The target is the damage-inducible protein DinB, from the Bacteroidota/Chlorobiota group, possibly a single domain of it: MEKQLFIASRVREVLLNGHWIANTNYQEQLADISWEQAILKINNLNTIATLTYHINYYLKGLLAAFETGKLEINDKYSFDLPEITSKTDWDELRHDFIRNAERFADKIEQFDTEIFSQPFFDEKYGSYLRNMEGVIEHSYYHLGQIVLIKKIITQ

The starting design is a 69-residue minibinder: MSIPERILEEYEEELKAFAEEQGMNEIDEELMVLDLKNKLRNWLEELGGEDYSPGLKEFIEEFLEKYRN

The site is a mostly helical patch of the target, running from Lys87 to Asp106 and taking in Arg12, Leu16, Gln27 and the loop residues Asn17 and His19. The binder lays its second helix across it, with positions 27 to 34 near the target's His95 and Ile98, and positions 37 to 42 near its Glu102 and Asn17. Every structure and binding outcome here comes from computer prediction rather than measurement. Each variant makes one swap in the current lead, the best design up to that point, and is compared with it.

What happens with aspartate in place of Glu30, in the binder's second helix? The swap is predicted to be advantageous, and this variant becomes the current lead. Like the glutamate, Asp30 hydrogen-bonds to the target's His95 and rests against it, while the binder's Ile27 gains a contact with the target's Glu92. The same acidic group on a shorter side chain may hold the histidine with less freedom to move.

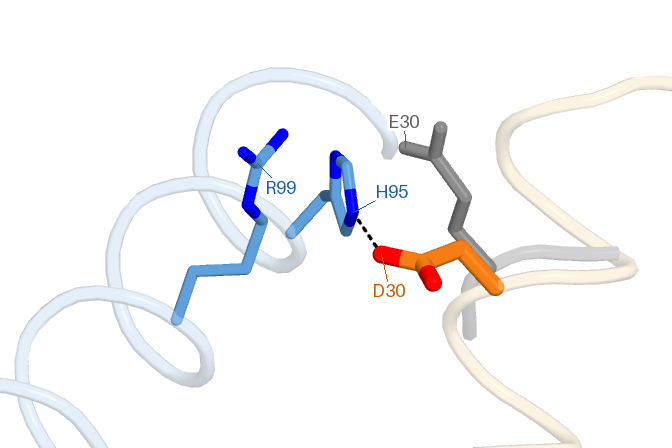
Aspartate (orange) in place of the binder's Glu30 (gray), with the target's His95 and Arg99 in blue. These views use one predicted model apiece and draw its polar contacts as dashes; a bond that most other predictions lack is treated as absent in the text.

How does methionine fare in place of Asn38, further along that helix? It is expected to hurt, so Asn38 stays. Both side chains lie against the target's Leu16 and Asn17, but only the asparagine hydrogen-bonds to its Glu102. Methionine has no side-chain donor, which probably leaves that acidic group less well satisfied.

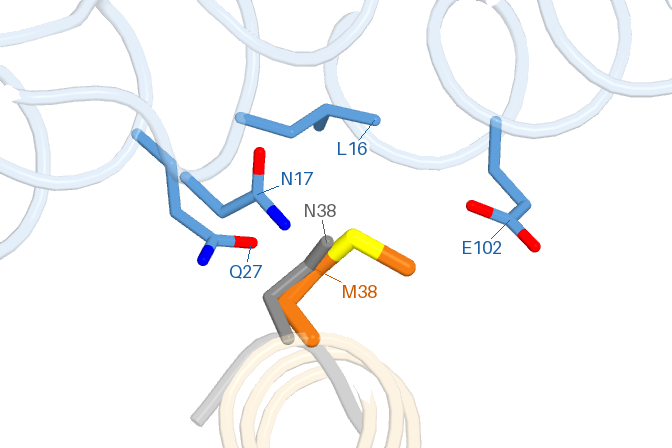
Methionine in place of the binder's Asn38, with the target's Leu16, Asn17, Gln27 and Glu102.

And threonine in place of the binder's Arg41? This is predicted to weaken binding greatly and is dropped. Arginine lies along the target's Arg12, despite their shared charge, and forms a salt bridge with its Glu102. Threonine does neither and only grazes the target's Asn17, where a hydrogen bond passes from the binder's Asn42 to its Asn38. The lost reach and charge are the likely cause.

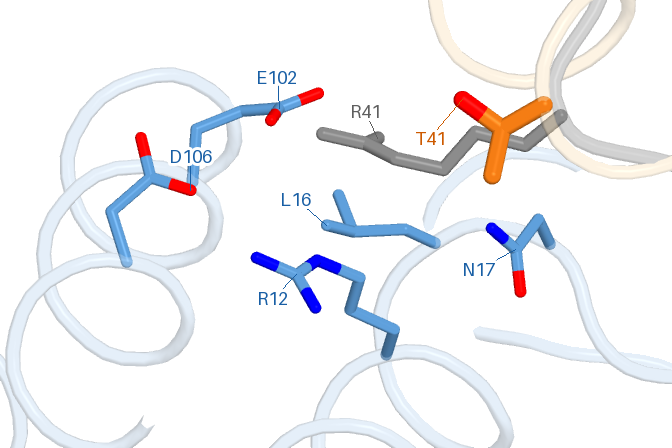
Threonine in place of the binder's Arg41, with the target's Arg12, Asn17 and Glu102.

What does asparagine do in place of Arg41? It is predicted to be very damaging, and the lead is unchanged. The binder has no reliable placement on the target, so new contacts cannot be read. A short, neutral amide is presumably no substitute for a long, positive side chain that reaches the target's Glu102.

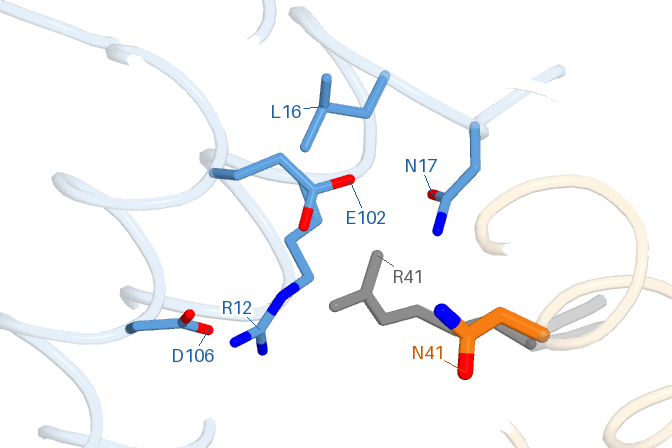
Asparagine in place of the binder's Arg41, with the target's Arg12, Asn17 and Glu102.

What comes of serine in place of the binder's Leu31? The swap is expected to hurt badly, and leucine stays. Leu31 presses against the target's His95, whereas the small, polar serine hardly reaches it. A bulky nonpolar side chain probably serves here to cover the histidine ring and exclude water.

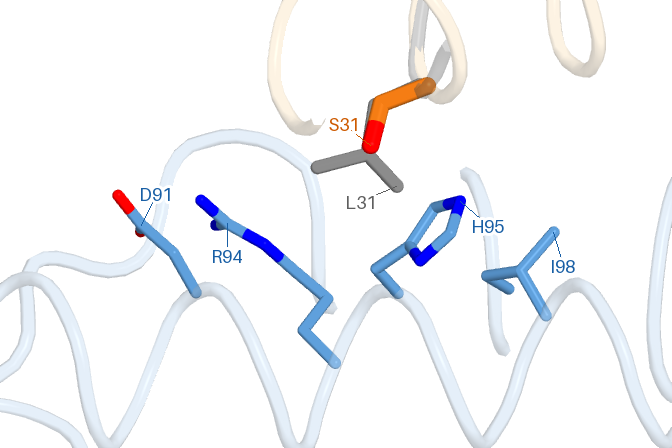
Serine in place of the binder's Leu31, with the target's Arg94, His95 and Ile98.

How does the binder respond to threonine in place of Asp35? The change is predicted to be severely damaging and is not kept. Asp35 only brushes the target's Gln27, yet the variant's position on the target becomes uncertain. So faint a contact does not explain the result. The lost charge could matter, as could threonine's branching next to the backbone, which suits helices poorly.

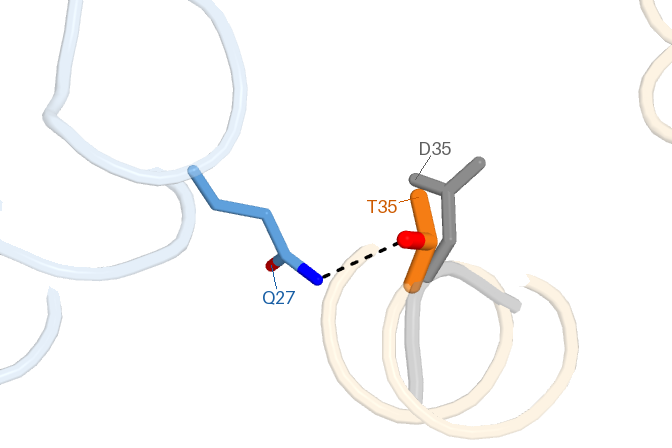
Threonine in place of the binder's Asp35, with the target's Gln27.

What about histidine in place of the binder's Asn42? It is predicted to weaken binding sharply, so the lead stands. Asn42 nestles against the target's Asn17 and hydrogen-bonds to both its backbone and its side chain; histidine makes only glancing contact. The binder's Lys37 also stops packing against the target's Glu102 and gains a salt bridge to Asp106. The ring apparently cannot reproduce the amide's fit to this loop.

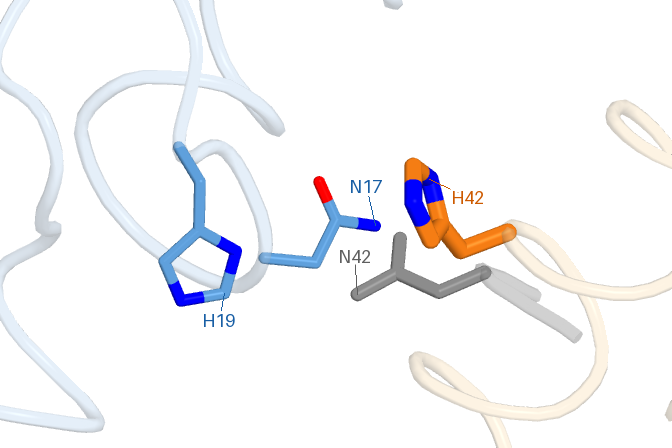
Histidine in place of the binder's Asn42, with the target's Asn17 and His19.

How does valine in place of Arg41 turn out? This variant is expected to hurt a great deal and is set aside, with no dependable model of how it docks. Valine, threonine and asparagine differ in polarity, but all are short and uncharged. That points to arginine's length, its charge or both as what the space by the target's Arg12 and Glu102 calls for.

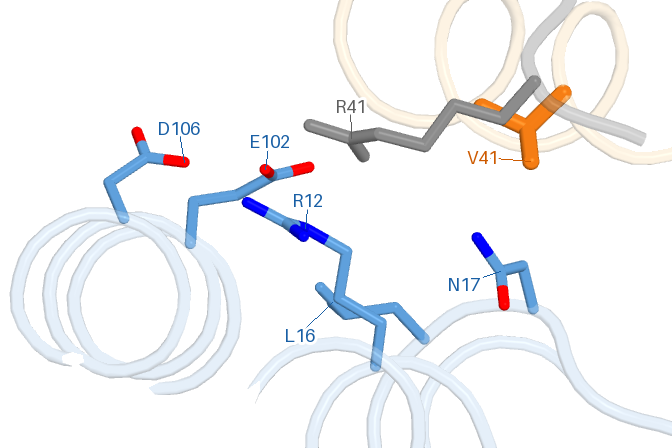
Valine in place of the binder's Arg41, with the target's Arg12, Asn17 and Glu102.

What is the effect of leucine in place of the binder's Asn38? It is predicted to be highly damaging, and asparagine remains. The modelled docking is too uncertain to describe. Like methionine, leucine cannot donate a side-chain hydrogen bond to the target's Glu102, and its branched shape may be harder to fit beside the target's Leu16 and Asn17.

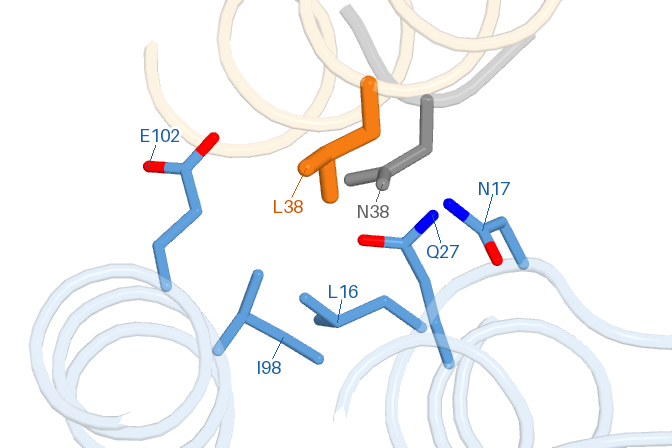
Leucine in place of the binder's Asn38, with the target's Leu16, Asn17 and Glu102.

What follows from lysine in place of Ile27, early in the binder's second helix? The swap is predicted to weaken binding and is dropped. Isoleucine rests on the target's Asp91, Glu92 and His95; lysine leaves Asp91 and forms no salt bridge with either acid. The binder's Leu34 and Lys37 also lose their packing against the target's Ile98 and Glu102, respectively. A compact nonpolar side chain may seat the helix better than a flexible charged one.

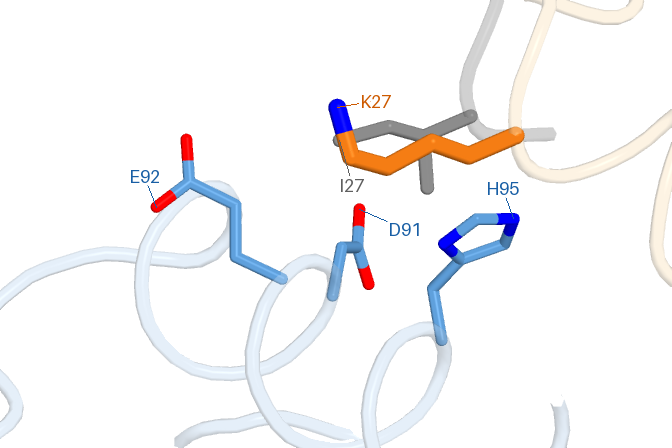
Lysine in place of the binder's Ile27, with the target's Asp91, Glu92 and His95.

What happens in the binder's first helix with lysine in place of Glu14? This is expected to help, and the variant, which also carries Asp30, becomes the current lead. Neither side chain touches the target consistently, so the contacts offer no explanation. Reversing a charge in this glutamate-rich helix might ease repulsion within the binder.

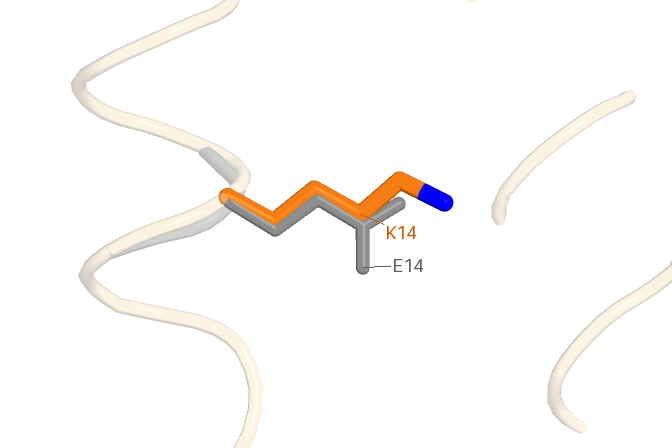
Lysine in place of the binder's Glu14, with no target residue near enough to draw.

How does leucine do in place of the binder's Asp30? It is predicted to be very damaging, so Asp30 stays. In the current lead, the aspartate packs and hydrogen-bonds with the target's His95 and also makes a salt bridge to its Arg99. With leucine, no trustworthy docking emerges, plausibly because a hydrocarbon side chain can supply neither polar interaction.

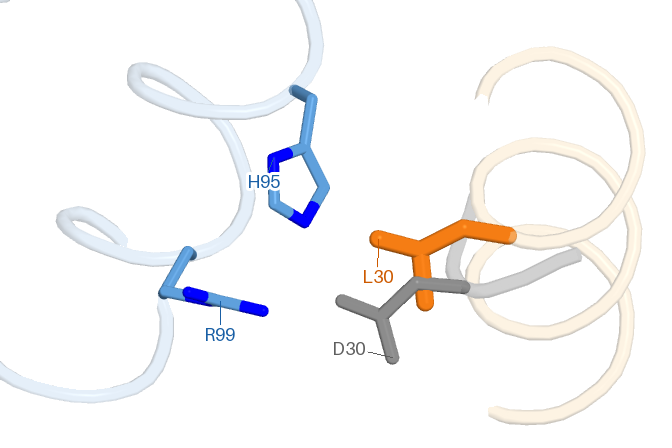
Leucine in place of the binder's Asp30, with the target's His95 and Arg99.

And lysine in place of Arg6, in the binder's first helix? The swap is predicted to be tolerated, with about the same outcome, and the lead keeps Arg6. Neither residue has a lasting contact with the target, and the positive charge is preserved, which probably accounts for the lack of change.

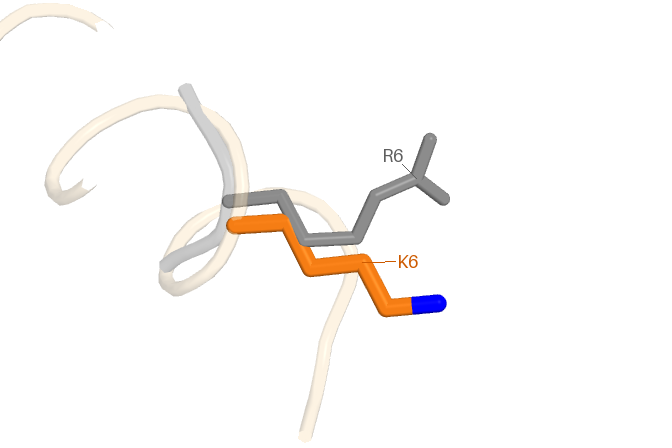
Lysine in place of the binder's Arg6, with no target residue near enough to draw.

What does isoleucine bring in place of the binder's Leu34? It is expected to make little difference and is not carried forward. Both residues lie against the target's Ile98 and Arg99, and isoleucine also reaches Glu102. The binder's Arg41 gains a salt bridge to the target's Asp106, and its Leu31 shifts from the target's Arg94 to Ile98, while its Ile27 loses the target's Asp91. These changes seem to balance, suggesting that either nonpolar shape fits.

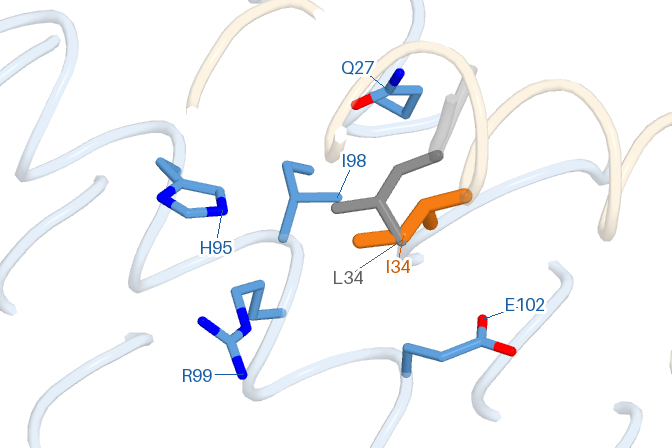
Isoleucine in place of the binder's Leu34, with the target's Ile98, Arg99 and Glu102.

How does glutamate fare in place of the binder's Asp28? It is predicted to strengthen binding, and joins Lys14 and Asp30 in the current lead. Either acid forms a salt bridge with the target's Lys87 while sitting near the like charge of its Asp91, and the binder's Ile27 now loses contact with the target's Glu92. The contacts show no clear source for the gain, though the longer side chain may reach the lysine more comfortably, and glutamate generally suits helices better.

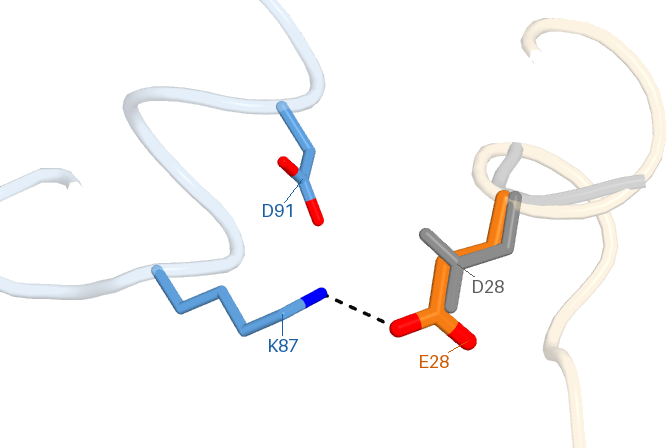
Glutamate in place of the binder's Asp28, with the target's Lys87 and Asp91.

What comes of leucine in place of the binder's Asp35? The swap is expected to hurt and is not kept. Where aspartate skims the target's Gln27, leucine packs against it and adds a hydrogen bond from its own backbone, and the binder's Ile27 regains the target's Glu92. However, the binder's Arg41 loses its salt bridge to the target's Glu102. Since threonine also does poorly at position 35, the aspartate may help indirectly, perhaps by organizing nearby side chains.

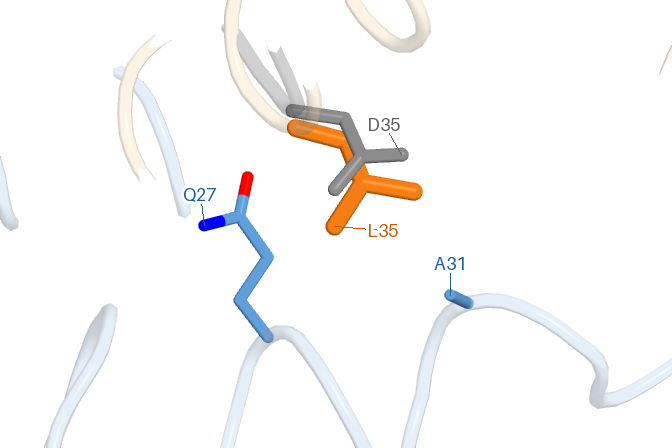
Leucine in place of the binder's Asp35, with the target's Gln27 and Ala31.

What about glutamine in place of the binder's Glu28? This is predicted to weaken binding, so glutamate stays. The neutral amide gives up the salt bridge to the target's Lys87 and has only marginal contact with it and Asp91. As the two side chains are nearly the same size, attraction to the lysine appears to outweigh repulsion from the aspartate.

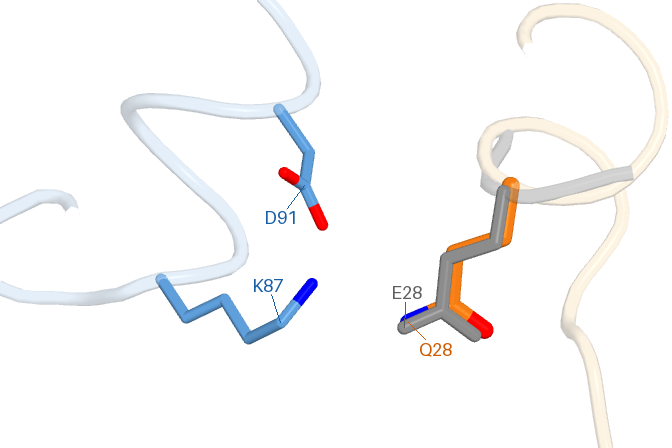
Glutamine in place of the binder's Glu28, with the target's Lys87 and Asp91.

What is the effect of leucine in place of the binder's Asn42? It is predicted to be damaging, and the lead holds. Leucine still rests on the target's Asn17 but loses asparagine's hydrogen bonds. The binder's Asn38 trades its packing on that residue for a backbone hydrogen bond, and its Lys37 no longer packs against the target's Glu102. Together with the histidine variant, this suggests that the loop needs well-placed hydrogen bonds as well as contact.

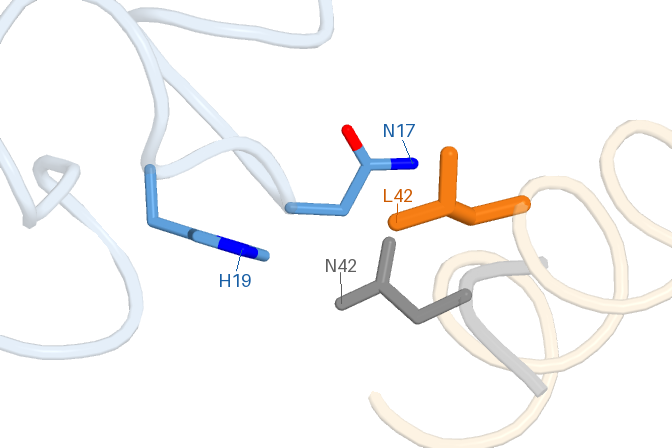
Leucine in place of the binder's Asn42, with the target's Asn17 and His19.

How does asparagine do in place of the binder's Asp30? The swap is expected to hurt considerably and is dropped. Asparagine still lies against the target's His95, but the hydrogen bond is gone. The binder's Ile27 slips from the target's His95 to Glu92, and its Asn38 gains a hydrogen bond to the target's Gln27. Since glutamate and aspartate both bond to the histidine, while asparagine and leucine do badly, the acidic group is probably what matters.

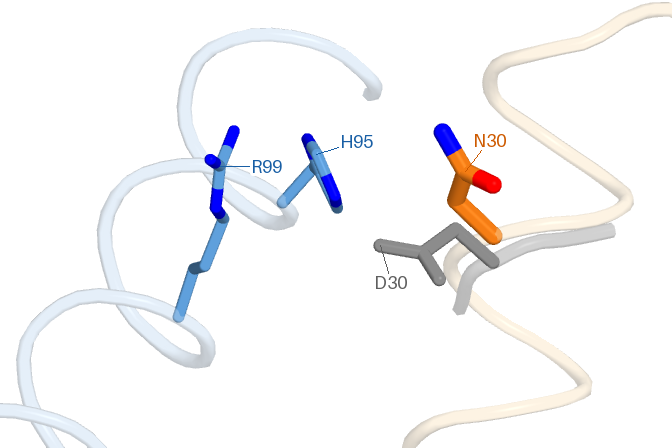
Asparagine in place of the binder's Asp30, with the target's His95 and Arg99.

The best design overall has lysine in place of Glu14, glutamate in place of Asp28 and aspartate in place of Glu30. It is predicted to bind far better than the starting design, and its interface is modelled with confidence.

Its sequence is: MSIPERILEEYEEKLKAFAEEQGMNEIEEDLMVLDLKNKLRNWLEELGGEDYSPGLKEFIEEFLEKYRN

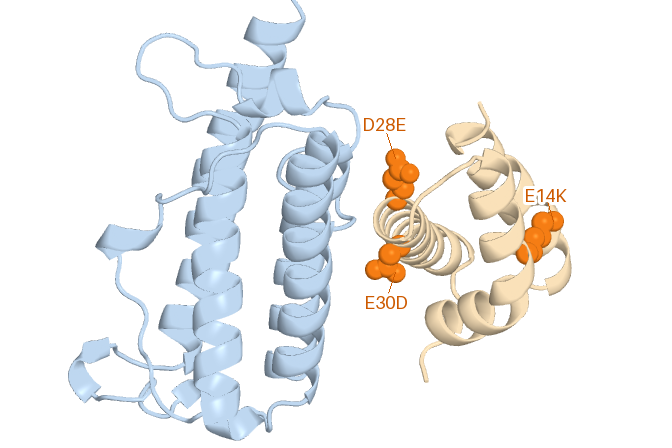
The whole final complex, with the target in pale blue, the binder in pale orange and the side chains that differ from the start as orange spheres.

What does this target want from a binder? The predictions favor a helix with nonpolar packing and well-placed acids at one end, and specific polar side chains at the other. Around the target's His95, they favor isoleucine at binder position 27, leucine at 31 and an acid at 30, preferably aspartate. Position 28 does best with glutamate facing the target's Lys87, and position 34 takes leucine or isoleucine against its Ile98.

Further along, the predictions favor the binder's Asn38 and Arg41 meeting the target's Glu102, and its Asn42 hydrogen-bonding to the target's Asn17. The binder's Lys37 also pairs with Glu102, though it is never swapped. Asp35 and Lys14 in the binder are preferred for reasons their own contacts do not reveal.

The changes to avoid, by these predictions, are removing the negative charge at binder positions 28, 30 or 35, putting a short, neutral side chain at 41, replacing the asparagines at 38 or 42 with bulkier residues, and exchanging the nonpolar side chains at 27 or 31 for polar ones.